# Tuning an antibody Fv against a clostridial copper chaperone

Target, a copper chaperone from Clostridia (possibly a single domain): MKISIKINNLNKSTDVTTIRNILTNEEGIVACEISKAKKEVQIVYDNLTISSEDIINLIEMAGYMIES

Starting Fv, with heavy and light chains each numbered sequentially: VH: QVQLVQSGAEVKKPGSSVKVSCKASGYTFGGSFVSWVRQAPGQGLEYLGYIQPNVGYTNYNDKFKGRVTITADKSTSTAYMELSSLRSEDTAVYYCARHSVLEWAGYIMVWGQGTMVTVSS VL: DVVMTQSPLSLPVTLGQPASISCRSSQSLVNVDGKNYLYWFQQRPGQSPRRLIYKGSNLDSGVPDRFSGSGSGTDFTLKISRVEAEDVGVYYCMQMRQPPHTFGQGTKLEIK

In silico complex, binder last:
Amino acid sequence: MKISIKINNLNKSTDVTTIRNILTNEEGIVACEISKAKKEVQIVYDNLTISSEDIINLIEMAGYMIES
Amino acid sequence: QVQLVQSGAEVKKPGSSVKVSCKASGYTFGGSFVSWVRQAPGQGLEYLGYIQPNVGYTNYNDKFKGRVTITADKSTSTAYMELSSLRSEDTAVYYCARHSVLEWAGYIMVWGQGTMVTVSS
Amino acid sequence: DVVMTQSPLSLPVTLGQPASISCRSSQSLVNVDGKNYLYWFQQRPGQSPRRLIYKGSNLDSGVPDRFSGSGSGTDFTLKISRVEAEDVGVYYCMQMRQPPHTFGQGTKLEIK
């Protein structure tokens, strides 16, 4: 499964590192690509292990604002 | 399973600080964070803040702005809450709670036993 | 801050009868995932709080199925189909949609 998430406050290189660390520490995340320029994270995940709702929660609980 | 053990009761004077510990034993589940909640005698529950230990992100209730500091030591699986400039109104039981934001972990929520902090002159 | 309002604040119930607790939020608790970030807790006398319901209507593990959560947006209800003696305590709703996380005032359930 693949999801694209826009993050309003994805502004700094440290945000890219933080979001990558959040995602790669979790079982079920296969790959992620983070674009500071687009304020966007593209995530490939195993939906039998982790849901898109869980991915949203992980990002939000680290202080990031997801655009609907 | 995860158990949370908090440090013992404390009696403090106004103007001092208190630091409550919350040690986890058992698995550390993924996507977890630690919340701190207090309850004054005969009153309801009040949120203080949380920490996401993996990235060190903290969020604080603005009511306690500048007085609450939440930290974590991953090597000891221990979270801490420090409340400074204590007043009599800070007399309460302080709880830590750990839970996962992940559905496969069942959104597990585990509470500590509570720590009574008494502020008296 | 999102204000959480519970009613009633005191709930005397006859053993074996149903009970219902209302919780209203000052803002919608629906997130971008379509889920309600509303939680119900039970605090028995002298004990730490225990979660009953997560994300509006999901029963927590080990919670008896006589408990149920319903509602959406700003209006939520906790129901106990048949009150038992061990259900005595204070019940809180809590929102996690928007920091700071906030609790209702609590509803004290007593057996009359």

All structures and binding effects here are computed estimates that no experiment has tested.

## Candidate 1

Problem: Heavy Q52 only grazes target M61. What does Q52->Y do?

Solution: It is expected to hurt greatly, so the starting design remains the reference, the best so far. No reliable binding pose emerges, leaving the cause unclear.

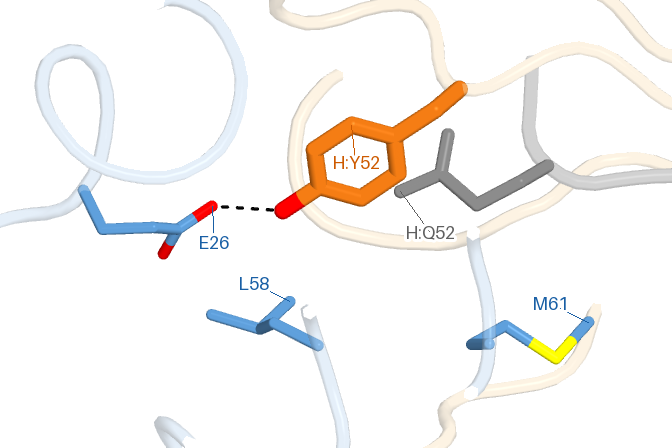
Heavy Q52->Y, with the old side chain gray, the new one orange, and target E26, L58 and M61 blue. The close-ups each come from a single predicted structure, whose polar contacts are dashed; the description keeps to bonds found in a majority of the models.

## Candidate 2

Problem: Heavy Y50 rests on target M61 and hydrogen-bonds to its backbone, while light K35 lies against target E53. How does heavy Y50->N with light K35->G fare?

Solution: The pair underperforms in silico and is dropped. Its pose is uncertain. Both substitutions shorten contacting side chains, so either could cost packing.

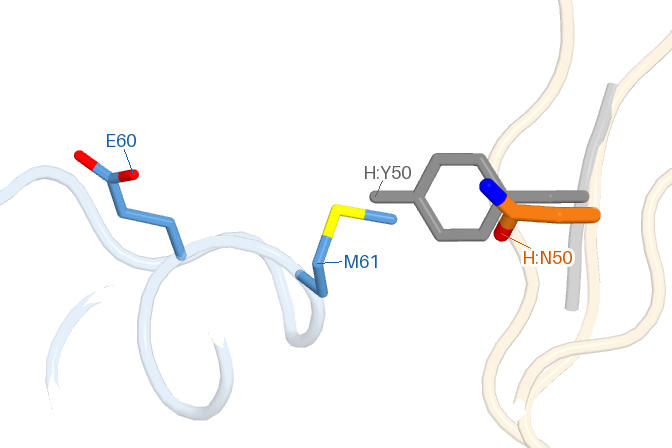
Heavy Y50->N beside target E60 and M61.

## Candidate 3

Problem: Heavy F33 contacts target M61, and light N31 hydrogen-bonds to target E60. What follows from heavy F33->V plus light N31->H?

Solution: This candidate is predicted to be harmful, and the reference stands. It cannot be placed reliably; losing the aromatic ring or disturbing the hydrogen bond might be responsible.

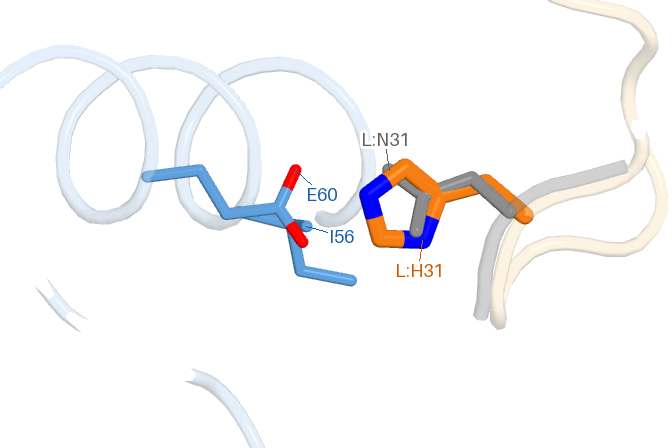
Light N31->H near target I56 and E60.

## Candidate 4

Problem: Heavy V55 touches target T18 and I22, and light V32 touches target I56 and S68. What if heavy V55->G accompanies light V32->I?

Solution: Together they are expected to hurt badly, and neither is kept. The model settles on no pose. Glycine may leave a gap, or isoleucine may crowd its neighbors.

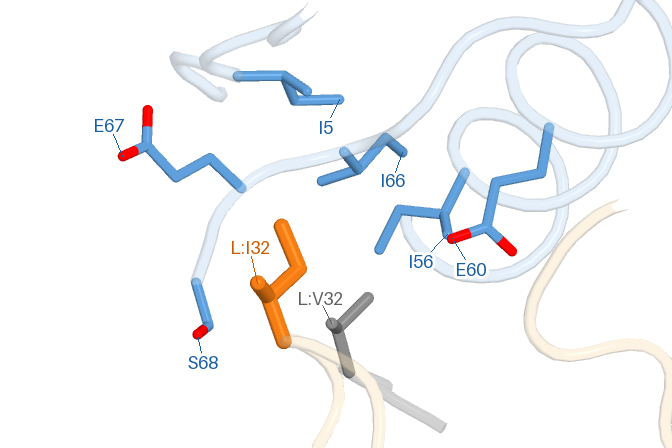
Light V32->I among target I56, E60, I66 and S68.

## Candidate 5

Problem: In CDR-H1, the backbone of heavy G31 hydrogen-bonds to target E26. How does G31->R compare?

Solution: Arginine underperforms severely in silico and is discarded. With no dependable pose, one can only guess that the loop needs glycine's small size or flexibility more than a positive charge near the acid.

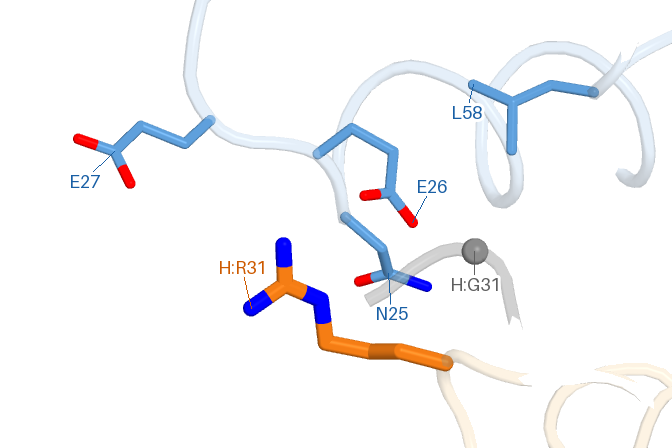
Heavy G31->R near target N25, E26 and E27.

## Candidate 6

Problem: Heavy L102 in CDR-H3 sits against target D54 and L58. Does L102->M change anything?

Solution: It is predicted to be harmless but no improvement, so leucine stays. Methionine keeps both contacts and also reaches target E26 and I50. However, heavy Y107 loses its hydrogen bond to target D54, and light Y37 its packing against target N57, perhaps canceling the gains.

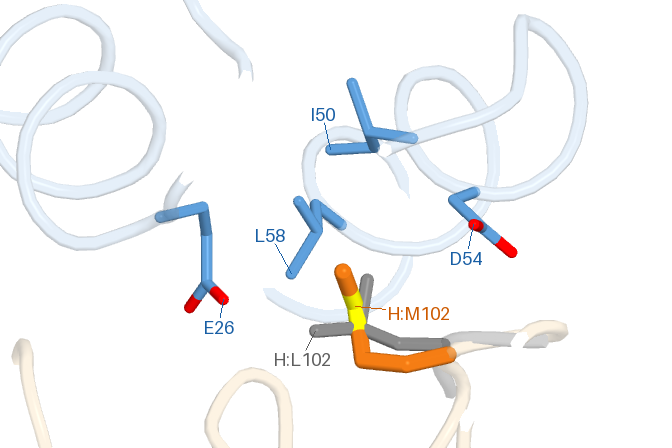
Heavy L102->M with target E26, I50, D54 and L58.

## Candidate 7

Problem: Heavy E103 in CDR-H3 makes a backbone hydrogen bond with target D54, and their acidic side chains lie close. What is the effect of E103->K?

Solution: Lysine is expected to help, and this candidate becomes the reference. The backbone bond survives while the pairing of negative charges disappears, so relief of repulsion is the likely reason.

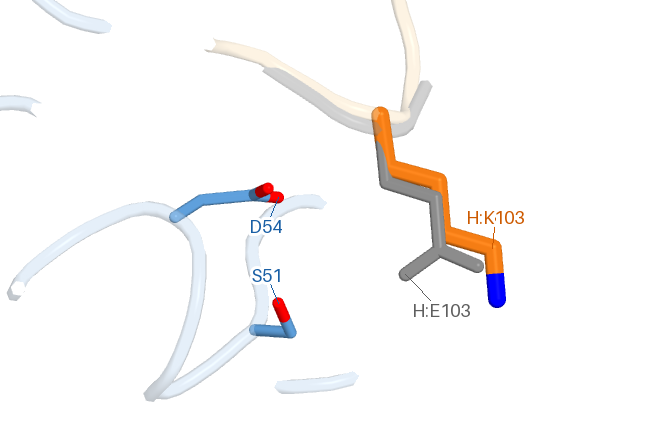
Heavy E103->K beside target S51 and D54.

## Candidate 8

Problem: In CDR-H2, heavy Q52 and N54 merely brush target M61 and E26, respectively. How do Q52->Y and N54->S perform together?

Solution: They outperform the reference in silico, and both are carried forward. Heavy Y52 settles against target A62, while heavy S54 makes no lasting contact. The added packing may contribute, but the same tyrosine fares poorly in candidate 1. Its value apparently depends on heavy S54, heavy K103 or both.

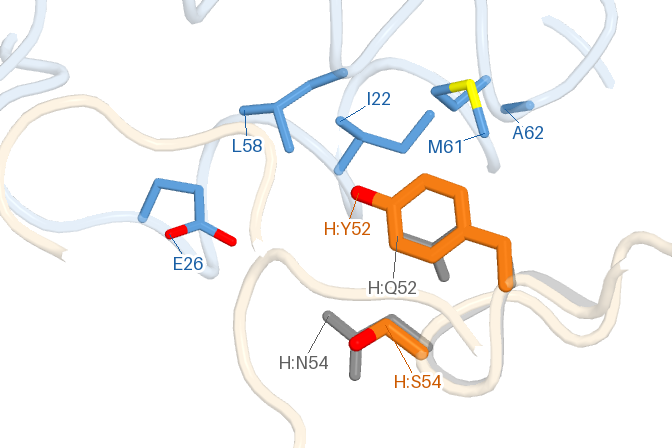
Heavy Q52->Y and N54->S with target I22, E26, M61 and A62.

## Candidate 9

Problem: Light D33 in CDR-L1 holds its negative charge near target E53. What does D33->L bring?

Solution: The substitution is predicted to be harmful, so aspartate remains. Leucine lies against target E53 and I56, but contacts shift elsewhere. Heavy Y52, Y57 and V101 gain hydrogen bonds, while heavy Y107 loses its bond to target D54, and heavy Y52 and Y57 lose some packing. This rearrangement may outweigh any relief of repulsion.

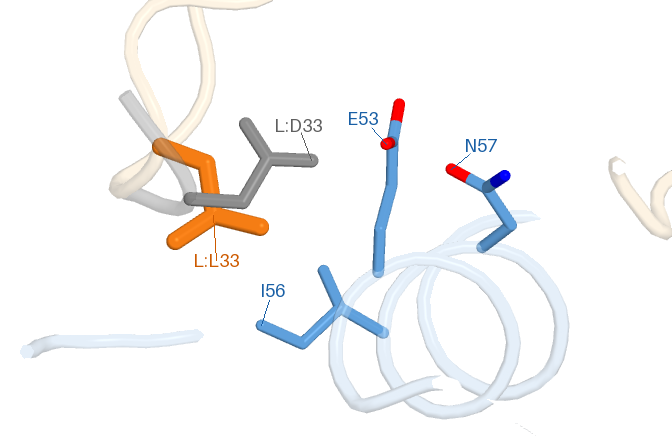
Light D33->L near target E53, I56 and N57.

## Candidate 10

Problem: Heavy Y57 in CDR-H2 covers target M61, A62 and G63. What happens with Y57->Q?

Solution: It is expected to hurt considerably and is not adopted. Glutamine instead meets target T18 and I22, hydrogen-bonding to the threonine. Heavy Y50 gains contacts with target A62, but heavy Y52 trades that residue for target E26. A flat ring probably covers the end of the target helix better than a flexible amide.

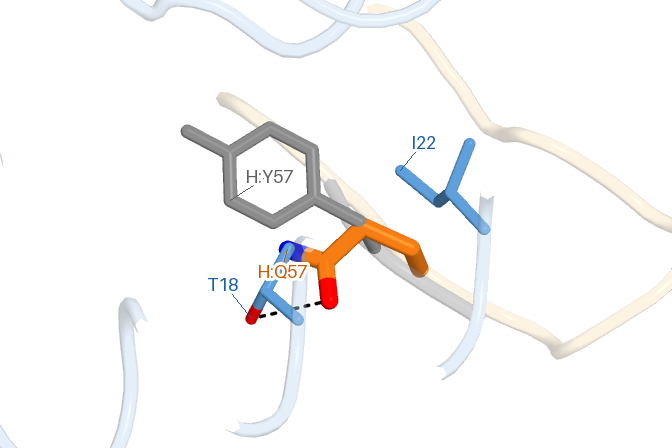
Heavy Y57->Q with target T18 and I22.

## Candidate 11

Problem: Heavy V55 touches target T18, and light Y37 both leans on and hydrogen-bonds to target N57. Where do heavy V55->K and light Y37->T lead?

Solution: In silico, the combination underperforms by a wide margin and is set aside. Its pose is unresolved. Lysine may suit valine's site poorly, or threonine may be too short to reach the target.

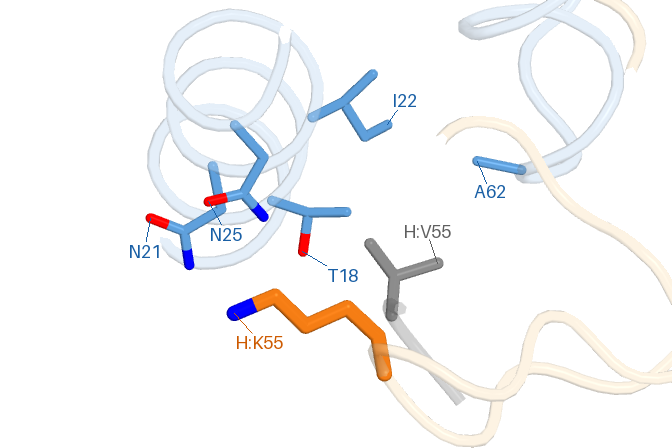
Heavy V55->K near target T18, N21 and I22.

## Candidate 12

Problem: Heavy Y57->F removes the hydroxyl from the ring covering target M61, A62 and G63. Does it matter?

Solution: The change is predicted to be neutral, and the reference keeps tyrosine. Phenylalanine still contacts target A62 and G63, and heavy V101 gains a backbone hydrogen bond with target N57. Alongside candidate 10, this suggests that the ring matters more than its hydroxyl.

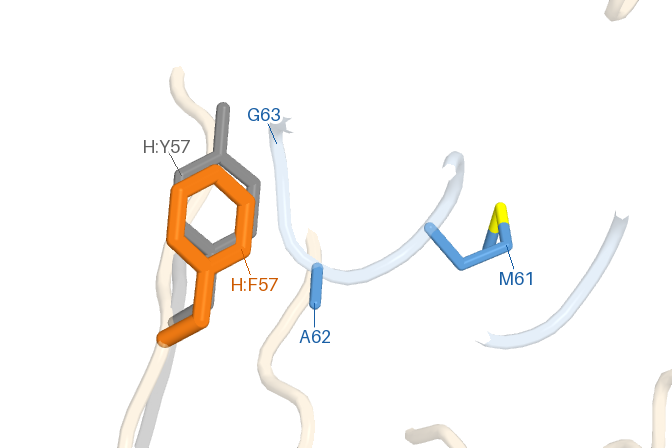
Heavy Y57->F beside target M61, A62 and G63.

## Candidate 13

Problem: Heavy Y52 rests on target A62, whereas light P99 in CDR-L3 has no stable target contact. What comes of heavy Y52->L with light P99->L?

Solution: The pair is predicted to be very harmful and goes no further. Heavy L52 still touches target A62, light L99 stays unengaged, and heavy W104 and Y107 even gain packing. The contacts do not explain this result.

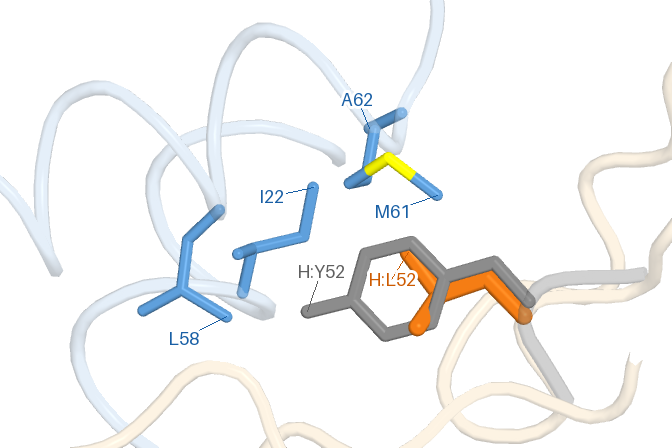
Heavy Y52->L among target I22, L58, M61 and A62.

## Candidate 14

Problem: Heavy Y50 touches target M61 and hydrogen-bonds to its backbone, while heavy Y57 spans target M61 to G63. How do Y50->F and Y57->L fare?

Solution: They are expected to hurt substantially, so both tyrosines stay. Heavy F50 contacts target M61 and A62 without the hydrogen bond, heavy L57 meets target T18 and A62, and surrounding contacts shift. The missing hydroxyl at heavy 50, the missing ring at heavy 57, or both could be responsible.

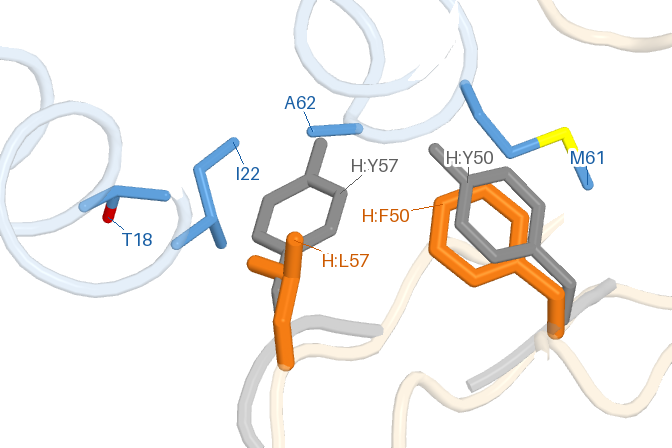
Heavy Y50->F and Y57->L with target T18, I22, M61 and A62.

## Candidate 15

Problem: Heavy H99 in CDR-H3 makes no persistent target contact, and light K35 lies against target E53. What do heavy H99->Y and light K35->N do?

Solution: This candidate is predicted to be helpful and becomes the reference. Heavy Y99 reaches target M61, while light N35 only skims target E53. That glutamate loses both its unfavorable closeness to the charge of light D33 and its salt bridge with light K55. Another ring against methionine is a plausible benefit, though neither substitution is tested alone.

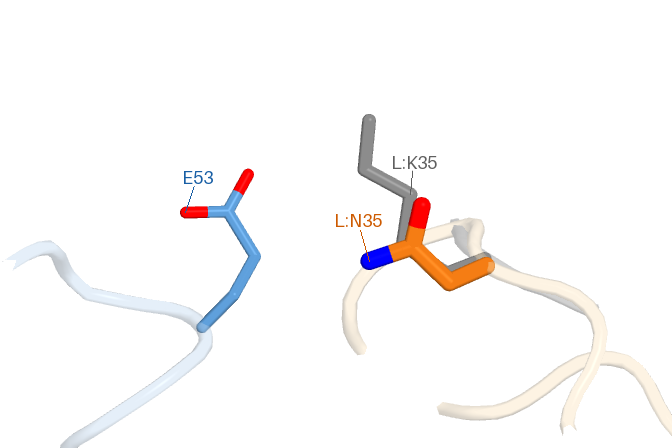
Light K35->N beside target E53.

## Candidate 16

Problem: Heavy G31 hydrogen-bonds through its backbone to target E26, and heavy V101 nestles against target N57 and L58. What results from G31->H with V101->S?

Solution: The candidate falls far below the reference in silico and is dropped. No trustworthy pose emerges. Added bulk at heavy 31 would echo candidate 5, but serine may also sacrifice valine's nonpolar packing.

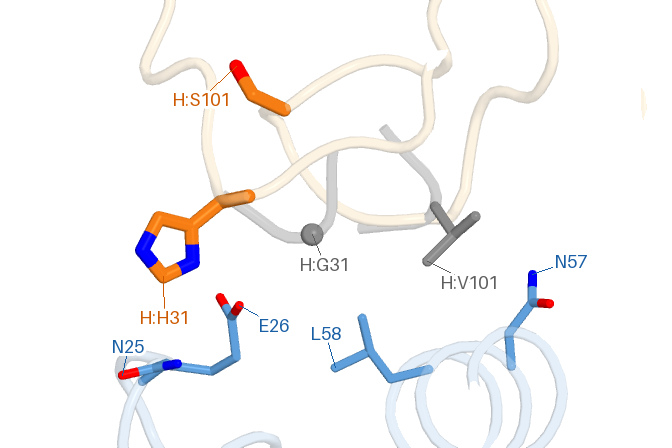
Heavy G31->H and V101->S near target N25, E26, N57 and L58.

## What the predictions favor

The best design is candidate 15, carrying heavy Q52->Y, N54->S, H99->Y and E103->K with light K35->N. It far outperforms the start in silico, and its interface is modeled with confidence.

Final sequence: VH: QVQLVQSGAEVKKPGSSVKVSCKASGYTFGGSFVSWVRQAPGQGLEYLGYIYPSVGYTNYNDKFKGRVTITADKSTSTAYMELSSLRSEDTAVYYCARYSVLKWAGYIMVWGQGTMVTVSS VL: DVVMTQSPLSLPVTLGQPASISCRSSQSLVNVDGNNYLYWFQQRPGQSPRRLIYKGSNLDSGVPDRFSGSGSGTDFTLKISRVEAEDVGVYYCMQMRQPPHTFGQGTKLEIK

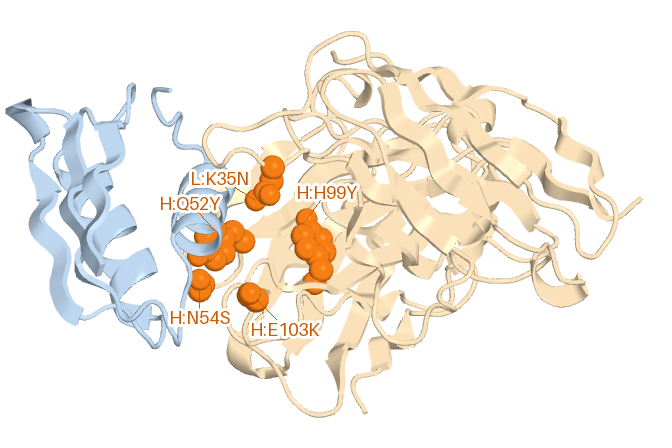
The final complex, with the target pale blue, the binder pale orange and the substituted side chains as orange spheres.

The predictions favor aromatic rings around target M61, A62 and G63, supplied by heavy F33, Y50, Y52, Y57 and Y99. Heavy 57 accepts tyrosine or phenylalanine, heavy Y50 also hydrogen-bonds to the target backbone, and heavy Y52 is favored only alongside other substitutions. Nonpolar side chains extend the packing: heavy V55 on target T18 and I22, heavy V101 and L102 on target L58, and light V32 on target I56.

The target's acids take hydrogen bonds in the model: E26 from heavy G31, D54 from heavy K103 and Y107, and E60 from light N31. Lysine is preferred over glutamate at heavy 103, yet replacing the acid at light 33 with leucine is disfavored. For predicted binding, avoid bulky replacements for heavy G31, keep a ring at heavy 57, and be wary of shrinking the aromatic and nonpolar side chains that already meet the target.